A binder for this ribbon-helix-helix domain-containing protein from Alphaproteobacteria has to cover a patch of nonpolar helical side chains while accommodating the acidic and basic groups around it, which are costly to take out of water without a polar partner.

Target sequence: MADGRPVKRSLTLRGHRTSVSLEDAFWTAFRDMAKARGQTLNGLASEIDEGRESDIGLASAIRVAVLRHAQGRGG

The starting design is a 76-residue minibinder: SPEERARDAASALLLALGLLAVENASSLEELRREYRRHLEELRRRGRPDFAESYSRDLEAFYRRRLRLLRRREAAQ

Predicted starting complex, target first:
Amino acid sequence: MADGRPVKRSLTLRGHRTSVSLEDAFWTAFRDMAKARGQTLNGLASEIDEGRESDIGLASAIRVAVLRHAQGRGG
Amino acid sequence: SPEERARDAASALLLALGLLAVENASSLEELRREYRRHLEELRRRGRPDFAESYSRDLEAFYRRRLRLLRRREAAQ
């Protein structure tokens, strides 16, 4: 079953191309989060990247950030 | 389709809930329990092309939270 698999997504962080492998549902939530905050995808990704330790993967940092955003909006 | 999107989200949500549970753990006992539970689920699902990457990220979150909780205990 391949329905929940990560898909490689391109981002540009501080002038350098990088990629994250994110599932469609999380990529969509990430785009919605950026829109809600008035940020570009690259801008939000850079903010998340700056807040993470180097041994934590960017994709998983984004997954947690979007989940917190979705949960925190009601509270 | 909405059904496919929901299925994708459910698989990804389980991983992200594990990462969040580890990040929010308030005691060493809770941290170890949540880490073990979600690591076992990753191993059971057995997708080699994703399992290694997911396990590394879960371990990194675990180690980060472990360091934080140990510092809090040392400061008490």

All structures and binding changes here are computed by a model that evaluates predicted interfaces, and none is measured.

The binder's first helix lies across target F26, V64 and L67. Its third helix runs from target R5 and P6, past target S60, to the loop holding target E53 and I56. Mutations always refer to the binder, and each design is built on and compared with the baseline, the best design so far.

L20A/A60Y changes a first-helix leucine that rests against target L67 and R68, and a third-helix alanine that grazes target D55 and I56. The pair is predicted to weaken binding. No reliable pose emerges, so lost nonpolar contact and crowding by the tyrosine both remain possible causes.

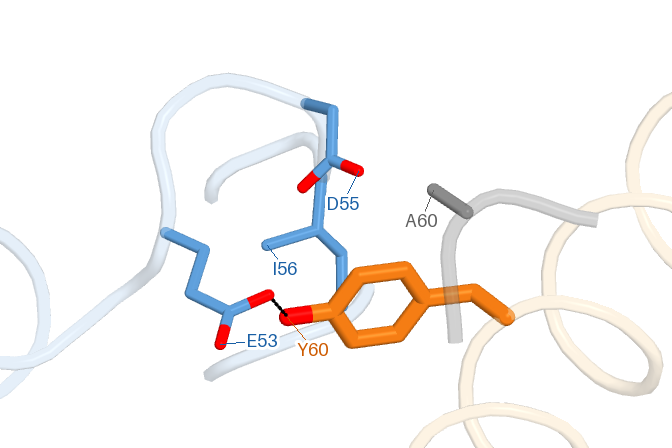
A60Y beside target E53, D55 and I56, with the old side chain in gray, the new one in orange and target residues in blue. Throughout, dashed lines are the polar contacts of just the one model drawn; the text follows the consensus of the predictions, so the two can differ.

In L13P/D57L, the first-helix leucine only brushes target F26 and L67, while the third-helix aspartate hydrogen-bonds to target S60. Predicted affinity decreases sharply, and the model cannot place the binder with confidence. Proline may disrupt the helix and leucine cannot supply the hydrogen bond, so either could contribute.

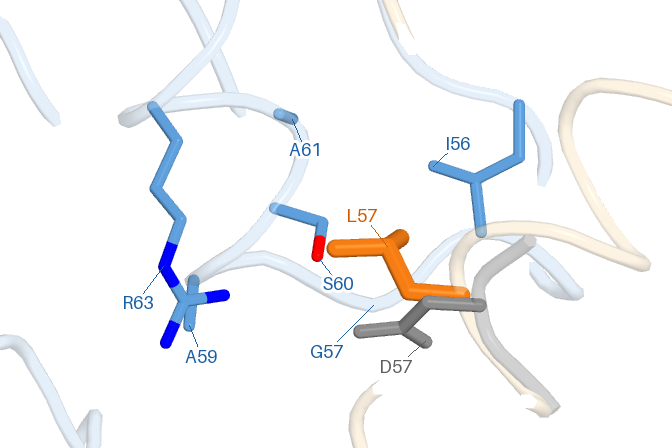
D57L laid onto the baseline pose, near target I56, S60 and R63.

D57H changes that partner of target S60 by itself. It is predicted to destabilize the complex. The resulting pose is uncertain, but a small acid plausibly suits the space beside target S60 and R63 better than a larger, mostly neutral ring.

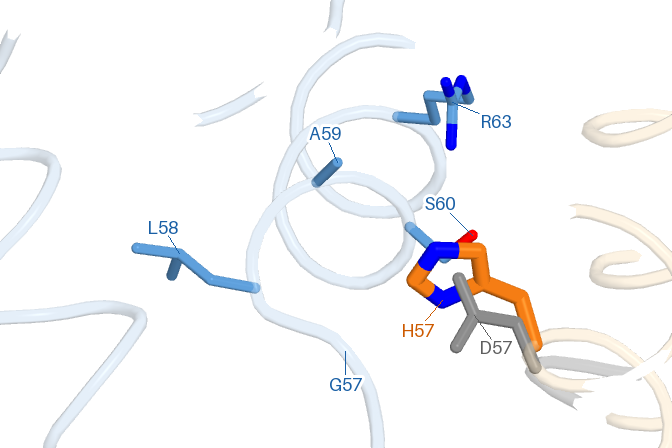
D57H laid onto the baseline pose, near target A59, S60 and R63.

A12I enlarges a first-helix alanine that sits against target E23 and F26. The mutation is predicted to weaken binding greatly. There is no dependable pose to inspect, though the helix probably approaches the target too closely here to admit a branched side chain.

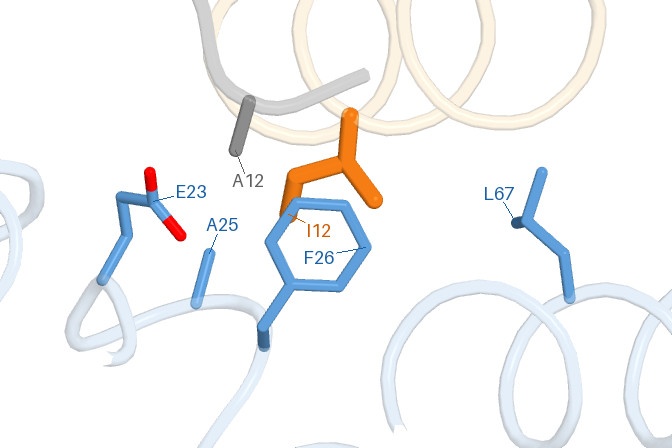
A12I with target E23, A25, F26 and L67.

D8Y replaces a first-helix aspartate that touches target D3 and G4 and hydrogen-bonds to the backbone of the latter. Predicted affinity increases substantially. The tyrosine lies along target D3, G4 and R5 and hydrogen-bonds to that arginine. Elsewhere, binder D49 gains a salt bridge to target R5, and binder Y54 loses contact with target P6. The likely benefit is relief of repulsion from target D3, together with a broader surface against the loop. This design becomes the baseline.

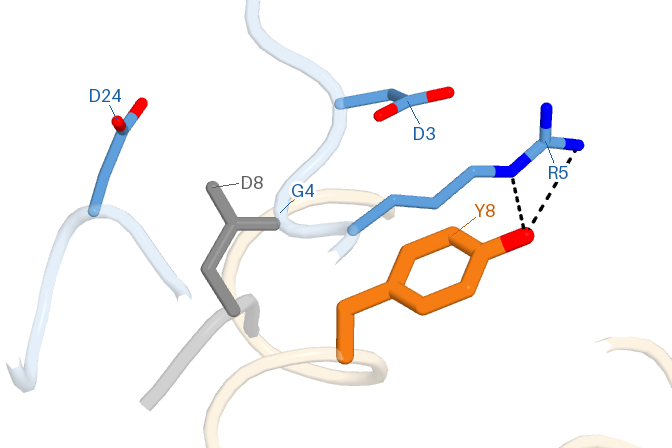
D8Y with target D3, G4, R5 and D24.

A12I/F50V combines the substitution beside target E23 and F26 with a change to a third-helix phenylalanine that leans on target R5 and P6. Together they are predicted to destabilize the complex severely. Binder I12 keeps the alanine's neighbors, and V50 reaches only target P6. Binder Y8 loses its hydrogen bond, while A16 and L17 lose target F26 and L67, respectively. This suggests that isoleucine displaces the first helix, in keeping with A12I alone, although valine may also contribute.

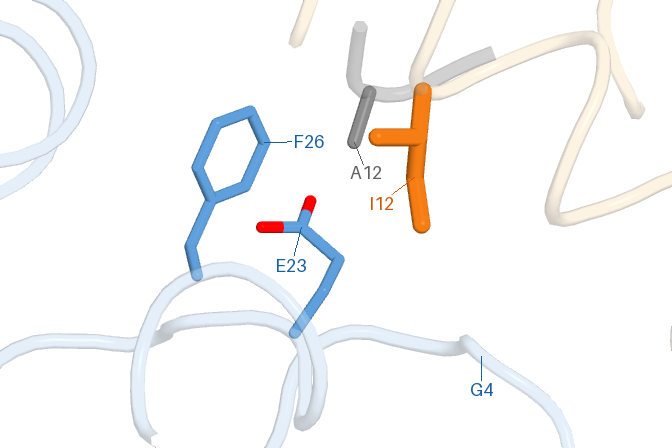
A12I with target G4, E23 and F26.

Y54E puts an acid in place of the third-helix tyrosine that hydrogen-bonds to target E23. A large decrease in predicted affinity follows. The glutamate finds no lasting contact, and target R5 switches its salt bridge from binder D49 to binder E4. A carboxylate cannot donate the tyrosine's hydrogen bond and probably repels target E23.

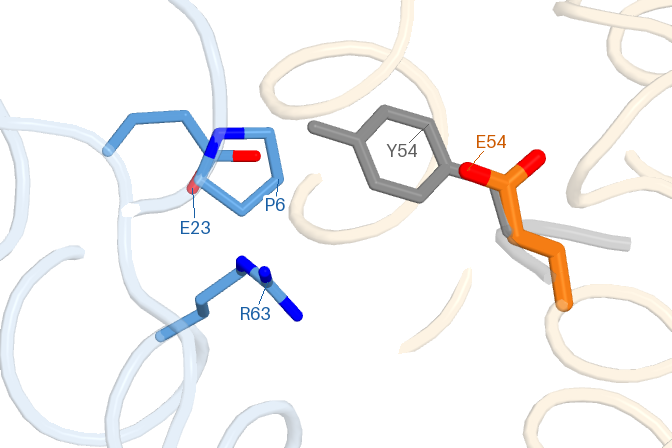
Y54E with target P6, E23 and R63.

E4Y/F61N alters a first-helix glutamate near the like-charged target D3 and a third-helix ring that covers target I56, S60 and V64. This design is predicted to weaken binding considerably. Binder Y4 hardly reaches target D3, while N61 retains target I56 and hydrogen-bonds to target S54. Binder Y8 loses its hydrogen bond, D57 its salt bridge to target R63, and R64 its contact with target I56. Uncovering nonpolar surface is a plausible cause, but neither mutation is tested alone.

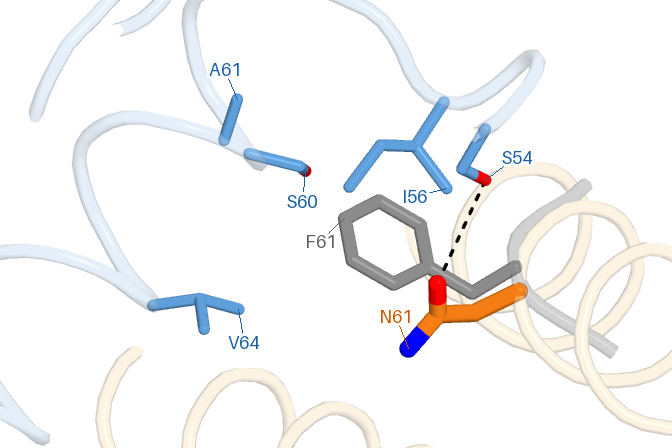
F61N with target S54, I56, S60 and V64.

E4D/A16I shortens the acid near target D3 and enlarges a first-helix alanine that meets target F26. Predicted affinity decreases steeply, with no trustworthy pose. Crowding against target F26 is a reasonable inference, though the effect of the shorter acid cannot be separated from it.

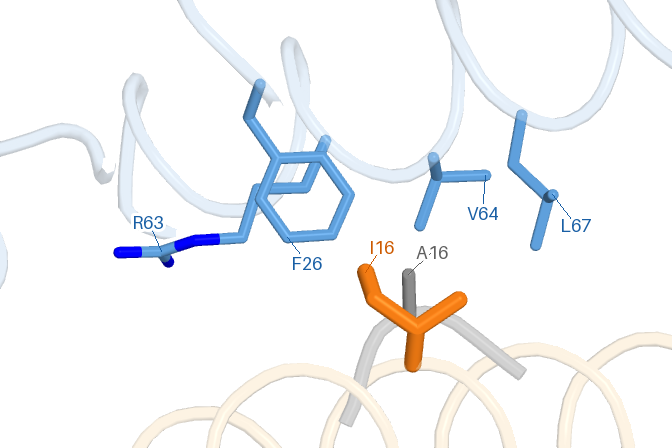
A16I with target F26, R63, V64 and L67.

F50T/L68K replaces the ring against target R5 and P6, along with a third-helix leucine that has no persistent target contact. The combination is predicted to stabilize the complex strongly. Binder T50 touches target P6, and K68 stays clear of the target. These contacts do not explain the gain, and neither mutation can take sole credit. Both join D8Y in the baseline.

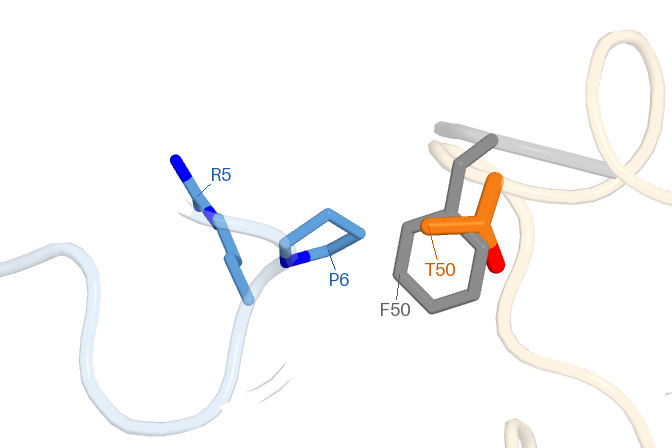
F50T with target R5 and P6.

A16V adds two methyl groups to the alanine facing target F26. It is predicted to weaken binding markedly. Valine touches target F26, R63 and L67, and binder R5 picks up target A2, but binder L17 loses target L67. Touching more residues need not mean a better fit: the branched side chain may wedge the helix away, and it also favors helical structure less than alanine does.

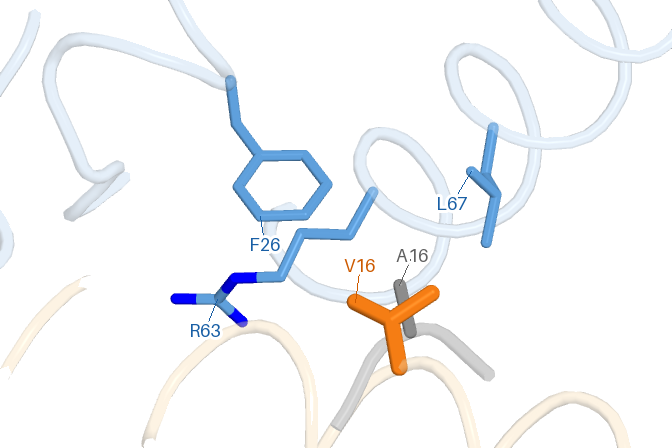
A16V with target F26, R63 and L67.

R64W exchanges a third-helix arginine lying against target E53 and I56 for tryptophan. Predicted affinity decreases. The ring keeps both neighbors, but binder F61 loses contact with target S60. The added bulk may disturb nearby packing, and a positive charge probably suits this acidic loop better.

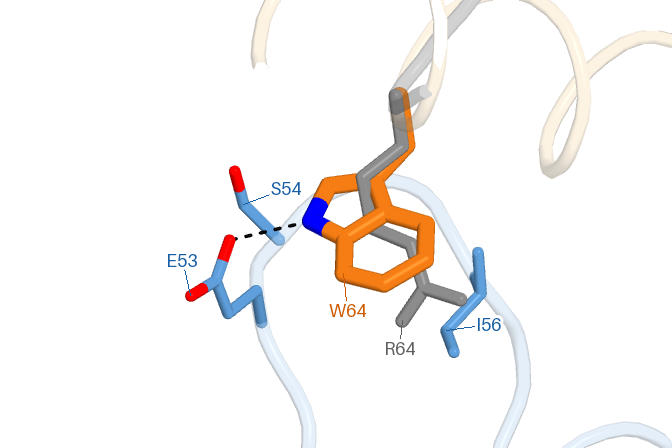
R64W with target E53, S54 and I56.

L20A/D49P changes the leucine against target L67 and R68 and the third-helix aspartate paired with target R5. The design is predicted to destabilize the complex greatly. Binder A20 only skims target V64 and L67, and P49 has no stable partner. Reduced packing, the missing salt bridge and helix strain from proline could all play a part.

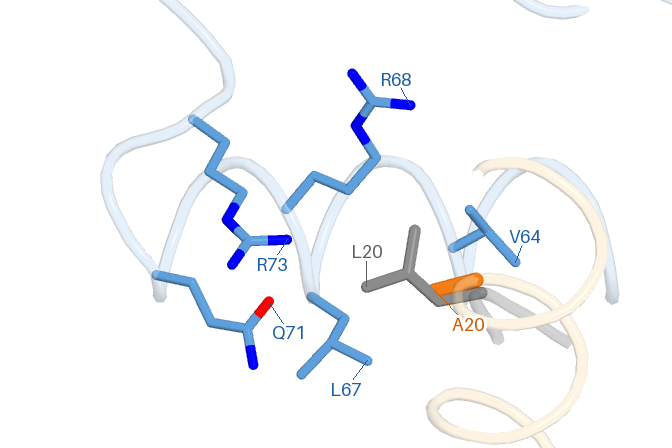
L20A with target V64, L67, R68 and Q71.

E4H replaces a glutamate that, in this baseline, makes only glancing contact with target D3. Predicted affinity is essentially unchanged. Histidine settles against target D3, and binder R5 forms a backbone-to-backbone hydrogen bond with the same residue. These contacts at the edge of the site apparently add little.

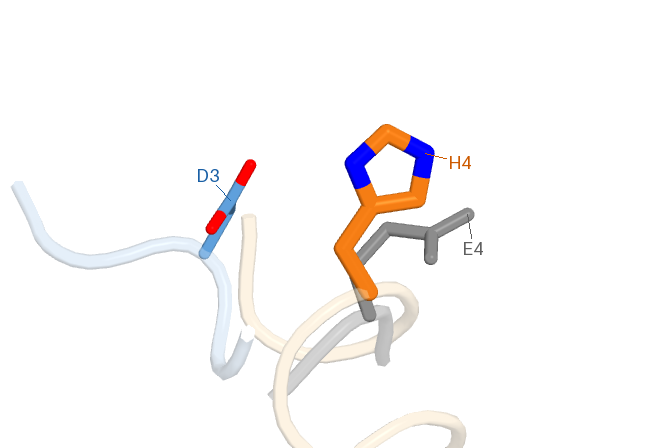
E4H with target D3.

Y54F/D57G alters the tyrosine that hydrogen-bonds to target E23 and the aspartate that engages target S60 and R63. The two mutations are predicted to weaken binding severely, and the binder's placement becomes uncertain. Both remove polar groups with target partners, and glycine may also loosen the third helix, but their individual shares are unknown.

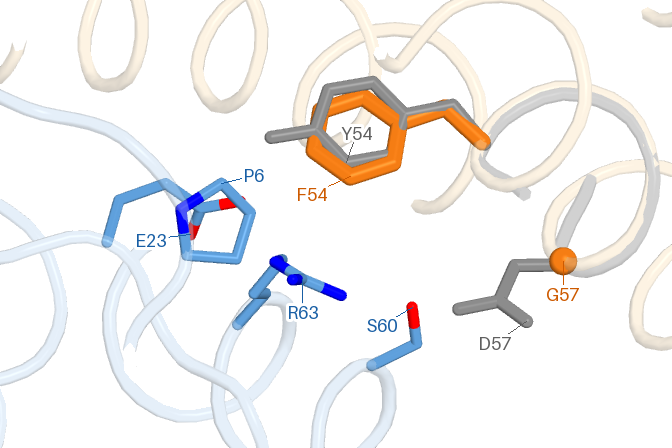
Y54F/D57G laid onto the baseline pose, with target P6, E23, S60 and R63.

L19T substitutes threonine for a first-helix leucine that contacts target S60 and V64. Predicted affinity decreases by a wide margin. Threonine keeps only target V64. Binder E4 and R5 gain contacts around target D3 and G4, but binder L15 loses target R63, and binder Y8 and D49 lose their polar links to target R5. The shorter, more polar side chain probably underfills the center of the interface and lets the binder shift.

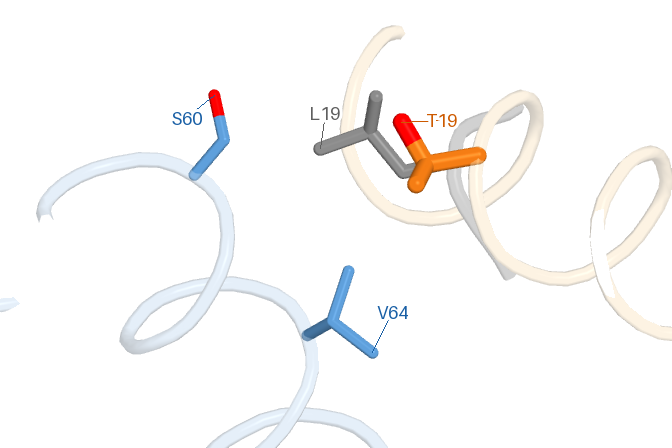
L19T with target S60 and V64.

The best design overall is D8Y/F50T/L68K, which has a confidently modelled interface and much higher predicted affinity than the start: SPEERARYAASALLLALGLLAVENASSLEELRREYRRHLEELRRRGRPDTAESYSRDLEAFYRRRLRKLRRREAAQ

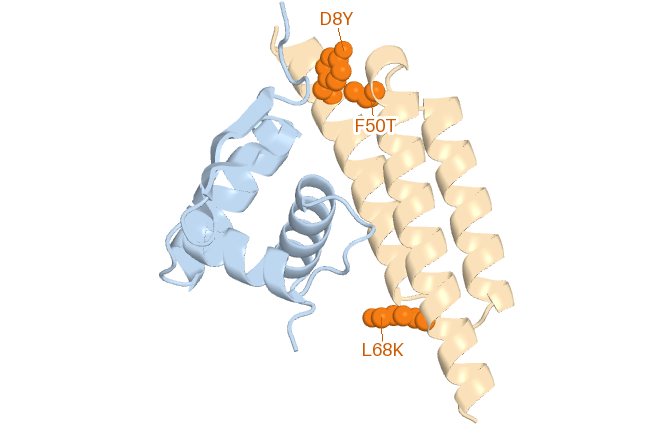
The whole final complex, with the target in pale blue, the binder in pale orange and the side chains that differ from the start as orange spheres.

The predictions favor a first helix that combines small and large nonpolar side chains: alanine at binder positions 12 and 16 against target F26, and leucine at 19 over target S60 and V64. Leucine at 20, against target L67 and R68, also appears useful, although it is only changed in pairs. At position 8, tyrosine is preferred to an acid beside target D3, while position 4 accepts glutamate or histidine.

On the third helix, they favor tyrosine at 54 to hydrogen-bond with target E23, aspartate at 57 for target S60 and R63, and arginine at 64 beside target E53. Paired mutations give less direct support for phenylalanine at 61 over target I56 and V64, and for aspartate at 49 opposite target R5. Threonine at 50 and lysine at 68 are favored as a pair. The predictions argue against branched bulk at 12 or 16, a short polar residue at 19, acids facing target acids at 8 or 54 and, more tentatively, proline or glycine within the helices.